A methionine in a loop of the target, a BlaI/MecI/CopY family transcriptional regulator, lay at the center of the site addressed by a 118-residue nanobody. All structures were predicted, and each effect was obtained by comparing computed interfaces, not by measurement. Residues are numbered sequentially along each chain, without an antibody numbering scheme.

Target sequence: MKSSKQENNTSEPTKSELEILQVLWQYGPSTVRFVNDKLNEQKREVNYMSTQKLMLIMLDKGFVTKDASQMTHIYKAAVDENKTKGFLLDRVVDNLFNGSASSLMMQLLGNKKISPEEMEEFKELIKKIDQKS

Starting nanobody: QVQLVESGGGLVQAGGSLRLSCAASGSVSSINRRGWYRQAPGKERELVAAIDFLTDSTYYADSVKGRFTISRDNAKNTVYLQMNSLKPEDTAVYYCAAATRLTDKPYWGQGTQVTVSS

Predicted starting complex, target first:
């Protein structure tokens, strides 16, 4: 179980906040306009003002930091991608699969959305984990 | 498109005061922030003061805190920079700038010279 620090400003990102974090993790420090453009390209239609307001909320929550030394502000993710994804995955396992990671794995493998290339990568990863752990 | 026009620069003795004005026209509703930069000869342009239209917060560079005040008149789409206790080090071309929702790069005025003599 992952330990939590304090309850102050330590909350799980919402779906929309996670979409913004994914842009920032993928592309690095970015303007609101860049983030908004990527959301419209990759996720869903969203207007600029909605993205701007959400990024200000995320700043207050500590999910992002802002460089305001220039007129055009630059945001970057303030939470670690791997830790955030790990926490969310643990929640899915606990909430939907009764704590069974093997049940989640069986669901993923049965989904038929895994490409042959992904399957080969997965097999290689399992071999590495088995040898190193 | 946003157009910015500065006025109010000039020559002033050290310790004196000037008030710069920057009128905006065009797509003024797109403006998120307005501010003032300055550039002394041989130096990079630096942000001196800014006001955020969404949050009403202000920014001042450490070198001007307590001496400069940014303000706005929404009816005239104009921002002002009140510069008090001027020093020779404040000599520069002052540019107003606007950050908008239209582009990542700010819109710039043409600049107004401020010269502070000893």
């Amino acid at each position: 179980m992952k330990s939590s620090k304090q309850e102050n400003n330590t909350s799980e990102p919402t779906k929309s906040e996670l979409e913004i974090l994914q842009v920032l993790w993928q592309y690095g420090p970015s303007t609101v306009r860049f983030v908004n453009d990527k959301l419209n390209e990759q996720k869903r239609e969203v207007n600029y003002m909605s993205t701007q307001k959400l990024m200000l909320i995320m700043l207050d929550k500590g999910f992002v930091t802002k460089d305001a030394s220039q007129m055009t502000h630059i945001y970057k993710a303030a939470v670690d991608e791997n830790k955030t994804k790990g926490f969310l995955l643990d929640r899915v396992v606990d909430n939907l699969f009764n704590g069974s990671a093997s049940s989640l794995m069986m669901q993923l493998l049965g989904n038929k959305k895994i490409s042959p290339e992904e399957m080969e990568e997965f097999k290689e990863l399992i071999k590495k984990i088995d040898q190193k752990s | 498109q946003v157009q910015l026009v500065e006025s109010g620069g000039g020559l002033v003795q050290a310790g004196g005061s000037l008030r710069l004005s920057c009128a905006a026209s065009g797509s003024v509703s797109s403006i998120n922030r307005r501010g003032w930069y300055r550039q002394a000869p041989g130096k990079e342009r630096e942000l001196v003061a800014a006001i955020d239209f969404l949050t009403d917060s202000t920014y001042y560079a450490d070198s001007v805190k307590g001496r400069f005040t940014i303000s706005r008149d929404n009816a005239k789409n104009t921002v002002y920079l009140q510069m008090n206790s001027l020093k020779p080090e404040d000599t520069a071309v002052y540019y107003c700038a606007a950050a908008t929702r239209l582009t990542d790069k700010p819109y710039w005025g043409q600049g107004t010279q401020v010269t502070v003599s000893s």

The methionine, M71, was surrounded by binder Y37, L47, A97 and A99, and its backbone was hydrogen-bonded to binder R33 and Y37. On the target's helical surface, Y48 met binder N32 and R101, while Q52 and L56 met binder L54. Binder D104 bonded to target T31 and T72. Each variant of the binder was compared with the reference, the best design up to that point.

The modeled complex suggested that R33L/G35I/L102E greatly loosened binding relative to the starting design. No reliable pose emerged. Leucine could not reproduce the side-chain hydrogen bonding of binder R33 at the target's M71 loop, and isoleucine may have crowded that loop, but the effects were not separable.

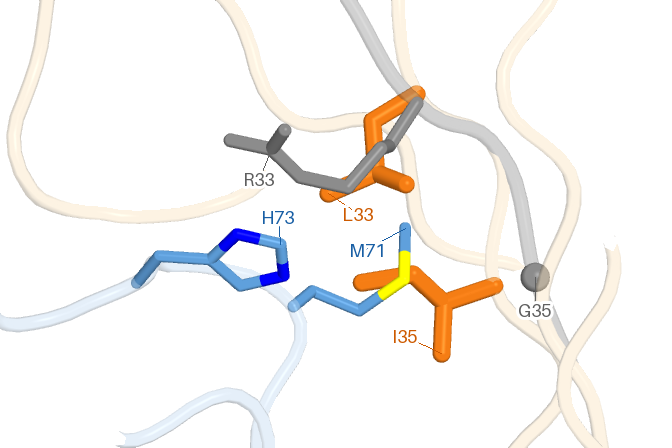
R33L and G35I overlaid on the earlier pose near target M71 and H73, with old side chains gray, new ones orange and target residues blue. In every panel, a dashed line is a polar contact in that particular model; the text follows the consensus of the predictions, so the two can differ.

Introducing D52L brought a steep decline in predicted binding. This CDR2 aspartate had only grazed target H73, yet the variant could not be placed with confidence, a loss that so slight a contact did not explain.

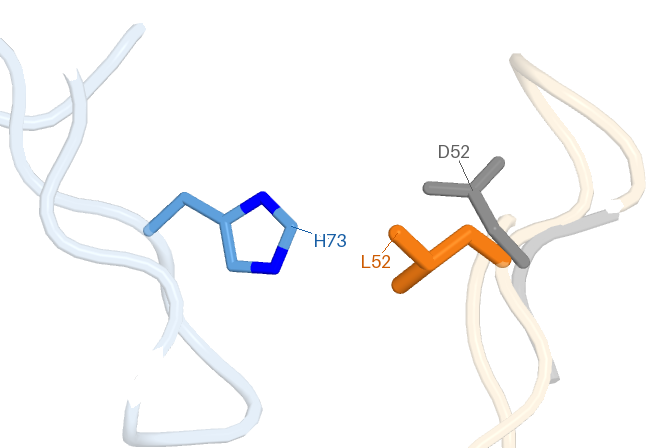
D52L overlaid on the earlier pose, beside target H73.

With G35L/L54T/A98Y, the binder was predicted to bind far less tightly, and its pose became uncertain. Threonine offered less nonpolar surface than the leucine that had rested on target Q52 and L56, while the other edits added bulk near target M71. Any of these could have been responsible.

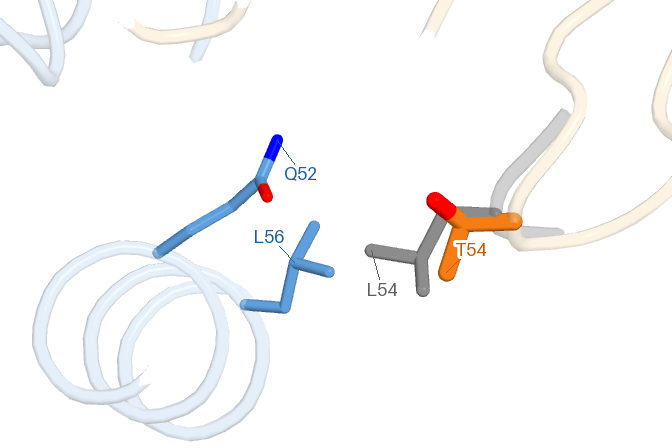
L54T overlaid on the earlier pose, beside target Q52 and L56.

The model indicated that R34I tightened binding, and this variant became the reference. Arginine and isoleucine alike only brushed target M71, but binder N32 gained a hydrogen bond to target Q52. The benefit may therefore have been indirect, through the conformation of CDR1.

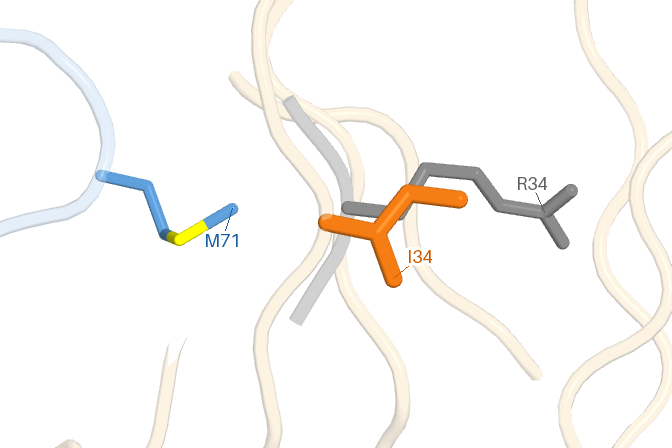
R34I beside target M71.

Introducing R33H produced a large drop in predicted binding. Like the binder's arginine, histidine bonded to the backbone of target M71 and to H73, and lay against H73; it also packed against M71. The contacts thus left the decline unexplained, although the charge or reach of arginine may have mattered.

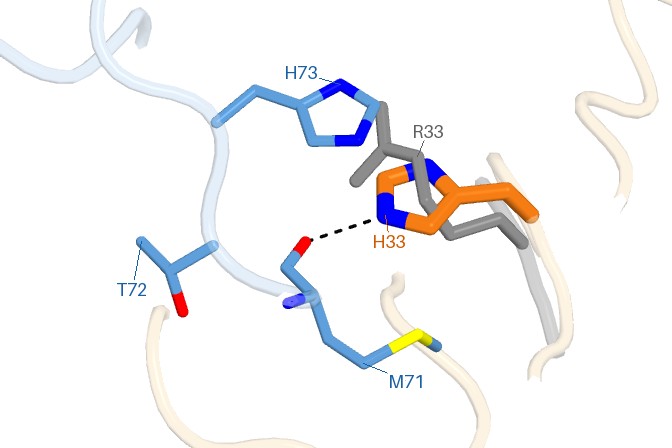
Binder R33H with target M71, T72 and H73.

With A98Y/L102E/T103Q in CDR3, the modeled binder appeared to hold the target less tightly. Position 102 kept its backbone hydrogen bond to target R33, but the glutamate formed no salt bridge, and Q103 lost the light touch of threonine on that arginine. Y98 remained marginal to target M71. New packing of binder Y59 on target S69 and binder P106 on M71 evidently did not compensate.

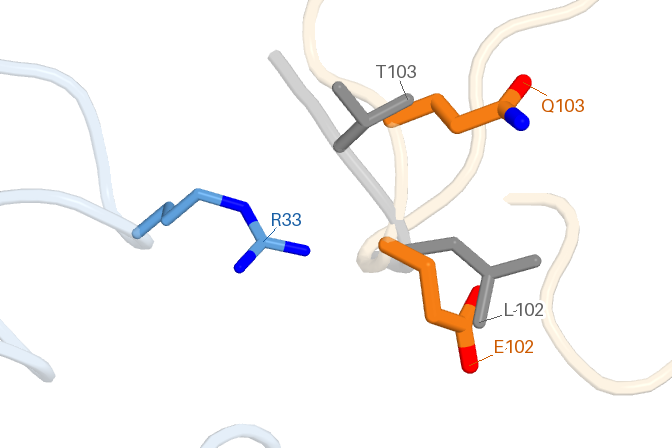
L102E and T103Q near target R33.

The predicted complex suggested that N32D/R101E/P106L strengthened binding, and all three edits were carried forward. D32 retained the hydrogen bonds to target Y48 and Q52 and added packing against Y48. E101 stayed on Y48 but gave up contact with target M49 and a backbone bond to target R33. L106 settled against target M71, which proline had only skimmed. Fuller burial of the methionine and a more negative surface near target R33 and K53 were both plausible causes, though no edit was tested alone.

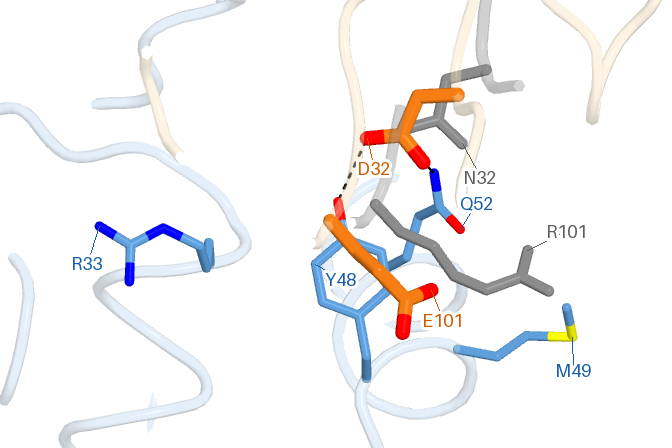
N32D and R101E with target R33, Y48, M49 and Q52.

Introducing K105D gave no appreciable shift in predicted binding, and the reference was retained. Neither side chain made steady contact with the target, which probably explained why the charge reversal was tolerated.

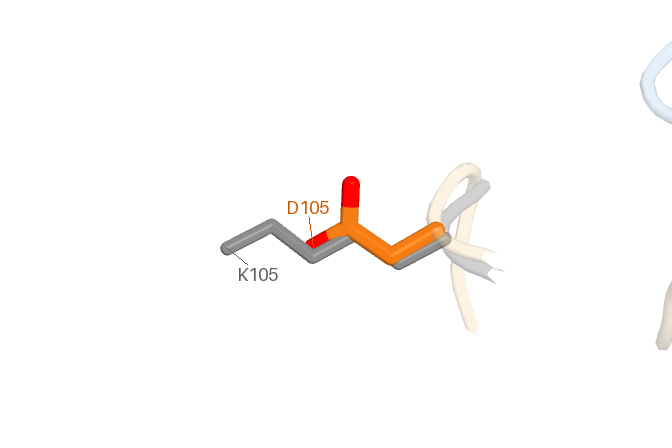
K105D, with no target residue close enough to draw.

With R33T/G35W/T103A, the binder was expected to bind much more weakly, and no dependable pose was found. Threonine was probably too short to replace binder R33 against target M71 and H73, and tryptophan may not have fitted where glycine had bordered M71. T103 had only grazed target R33.

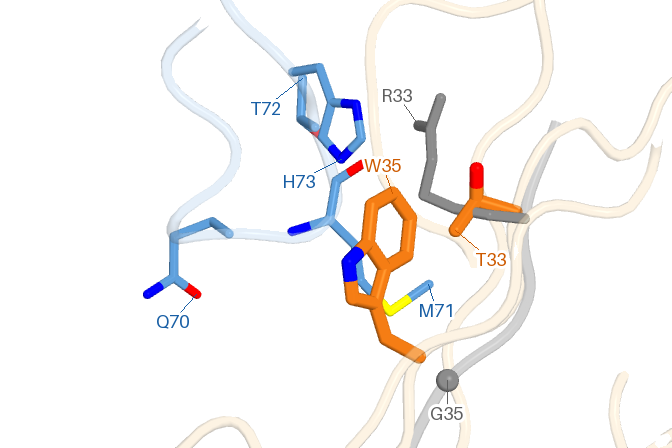
Binder R33T and G35W overlaid on the earlier pose, with target Q70, M71, T72 and H73.

Modeling suggested that L102F/D104T/L106Q severely loosened binding, leaving no trustworthy pose. In the reference, D104 had hydrogen-bonded to target T31 and formed a salt bridge with target R33, which L102 touched only lightly. Threonine removed that charge, while glutamine put a polar group in place of the leucine on target M71. Either change could have been costly.

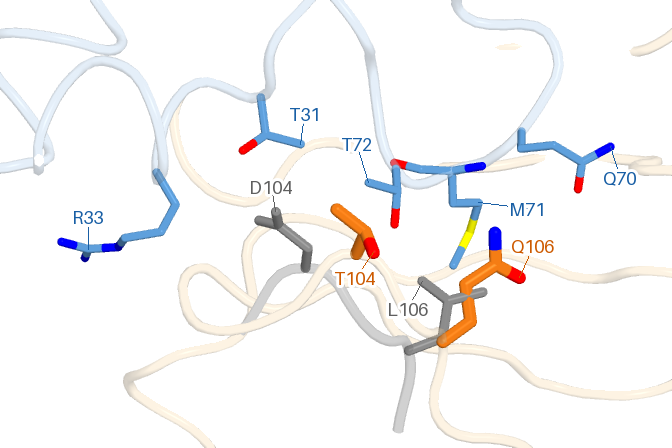
D104T and L106Q with target T31, R33, Q70, M71 and T72.

Introducing D56G left computed binding essentially unchanged, and the edit was not kept. This CDR2 position had no lasting target contact before or after. Backbone hydrogen bonds appeared from binder E101 and L102 to target R33, without evident benefit.

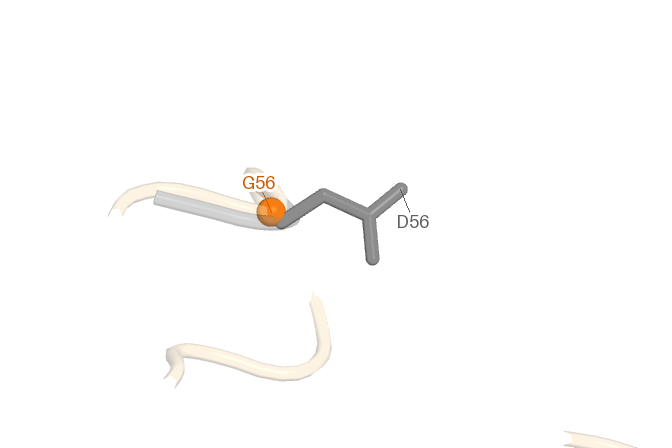
D56G, with no target residue near enough to show.

With D32R/L54F/T103S, the binder appeared far less tightly bound in the model. R32 lay against target Y48 and M49 but lacked the aspartate's hydrogen bonds to Y48 and Q52. F54 kept target K53 and L56 while exchanging Q52 for M49, and S103 made no steady contact. Binder D104 also lost its salt bridge to target R33, and binder A97 its packing on M71. The new packing seemed a poor substitute for the polar interactions.

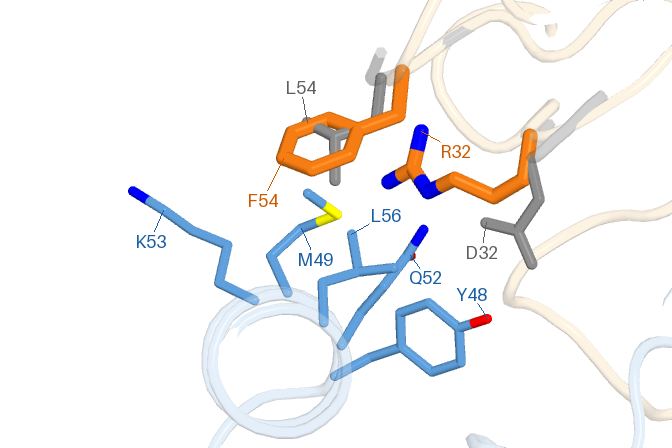
L54F and D32R with target Y48, M49, Q52, K53 and L56.

The modeled complex suggested that R33N/G35P/L106Y weakened binding greatly, and the binder could not be positioned reliably. All three positions had bordered target M71. Asparagine shortened the side chain that had also held target H73, proline may have distorted the backbone, and tyrosine may have been too large for the leucine's place.

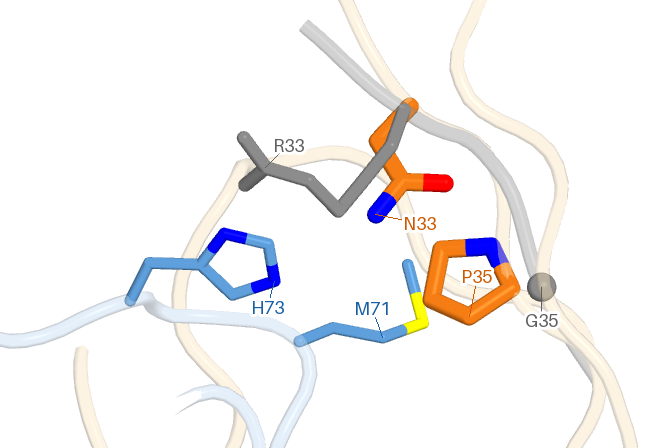
Binder R33N and G35P overlaid on the earlier pose, beside target M71 and H73.

Introducing S30T yielded about the same predicted binding, so the reference stood. Neither serine nor threonine engaged the target steadily from this CDR1 position, leaving the added methyl group little to act on.

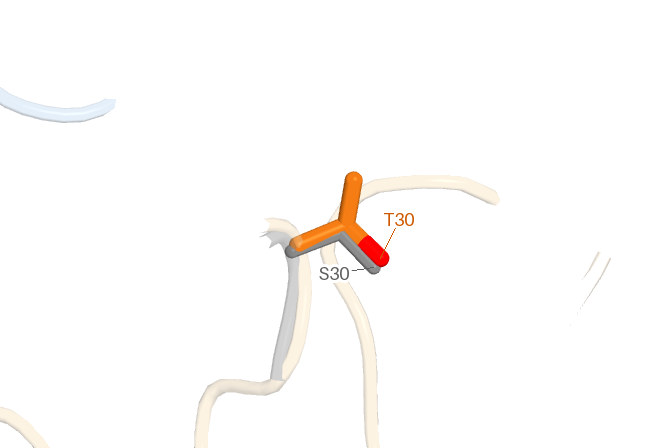
S30T, with no target residue within drawing range.

With E101R/T103D/L106P, the binder was predicted to bind less tightly. Restoring R101 recovered contact with target M49 and the backbone bond to target R33, but P106 only skimmed target M71, and D103 stayed marginal to R33 despite its complementary charge. Binder D32 also lost its hold on target Y48, and L54 its contact with target K53. The result was consistent with a contribution from E101 or L106, although T103D confounded the comparison.

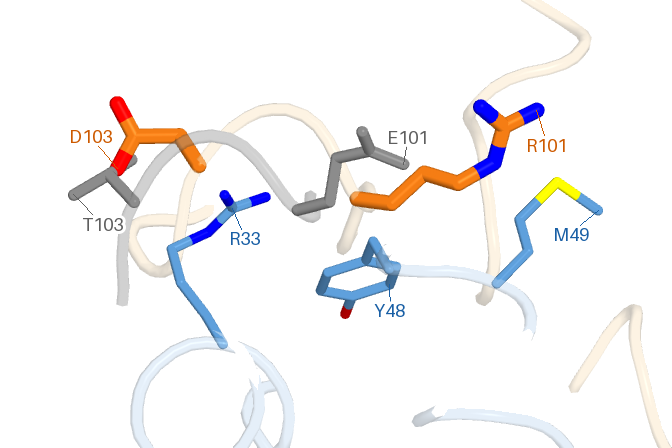
E101R and T103D with target R33, Y48 and M49.

The model indicated that A97G/A98G/A99M loosened binding sharply. G97 largely relinquished the alanine's packing on target M71, and G98 lost a faint contact with it, whereas M99 reached both M71 and T72. Hydrogen bonds to target Y48 and Q52 passed from binder D32 to E101, suggesting that changes around the methionine had shifted the wider interface.

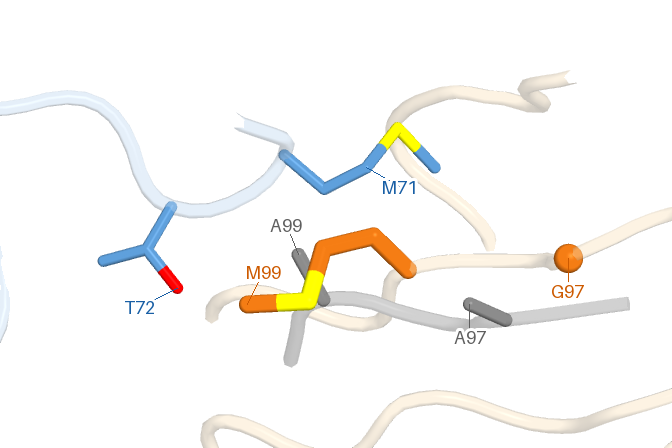
A99M and A97G beside target M71 and T72.

Introducing G35N/L102I/D104E led to a large fall in predicted binding, with no credible pose. Glutamate preserved the charge of D104, but its extra length may have spoiled the fit to target T31 and R33. Asparagine added a side chain next to target M71 and could equally have been the cause, while L102 had been peripheral.

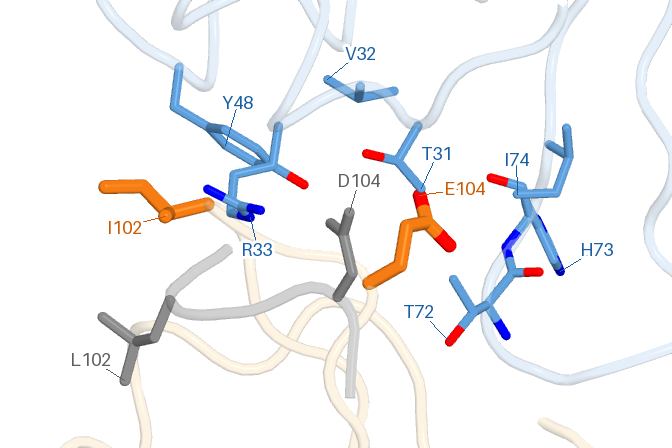
D104E and L102I overlaid on the earlier pose, with target T31, V32, R33, Y48, T72, H73 and I74.

The best design overall carried N32D/R34I/R101E/P106L. Its predicted binding was far better than that of the starting nanobody, and its interface was modeled with moderate confidence.

Final sequence: QVQLVESGGGLVQAGGSLRLSCAASGSVSSIDRIGWYRQAPGKERELVAAIDFLTDSTYYADSVKGRFTISRDNAKNTVYLQMNSLKPEDTAVYYCAAATELTDKLYWGQGTQVTVSS

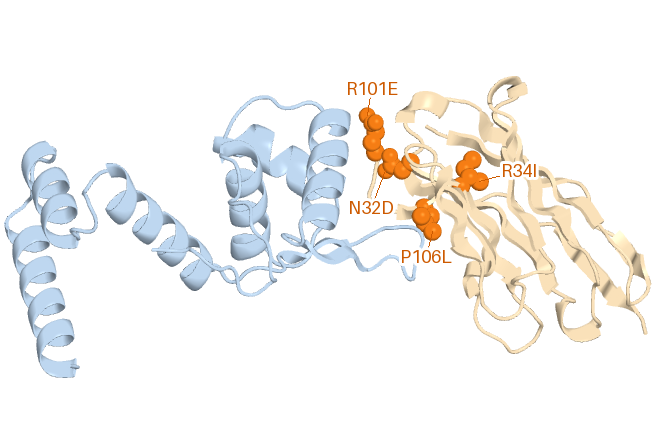
The final complex, with the target pale blue, the binder pale orange and side chains that differ from the start as orange spheres.

Taken together, the predictions favored a binder that enclosed target M71 with Y37, the leucines L47 and L106, and the small side chains of A50, A97 and A99. Polar contacts surrounded this core: binder R33 held the M71 backbone and target H73, Y37 bonded to that backbone and target Q70, and D104 engaged target T31, R33 and T72. On the helical surface, the favored arrangement placed a short hydrogen-bonding residue at binder position 32 against target Y48 and Q52, E101 against Y48, and a leucine at 54 against target Q52, K53 and L56. Isoleucine was preferred to arginine at binder position 34, while positions 30, 56 and 105 tolerated the edits tried. The predictions argued most directly against replacing binder R33 or placing leucine at 52. They also disfavored enlarging G35, altering D104 or resizing the CDR3 alanines, although those edits were only ever examined in combination.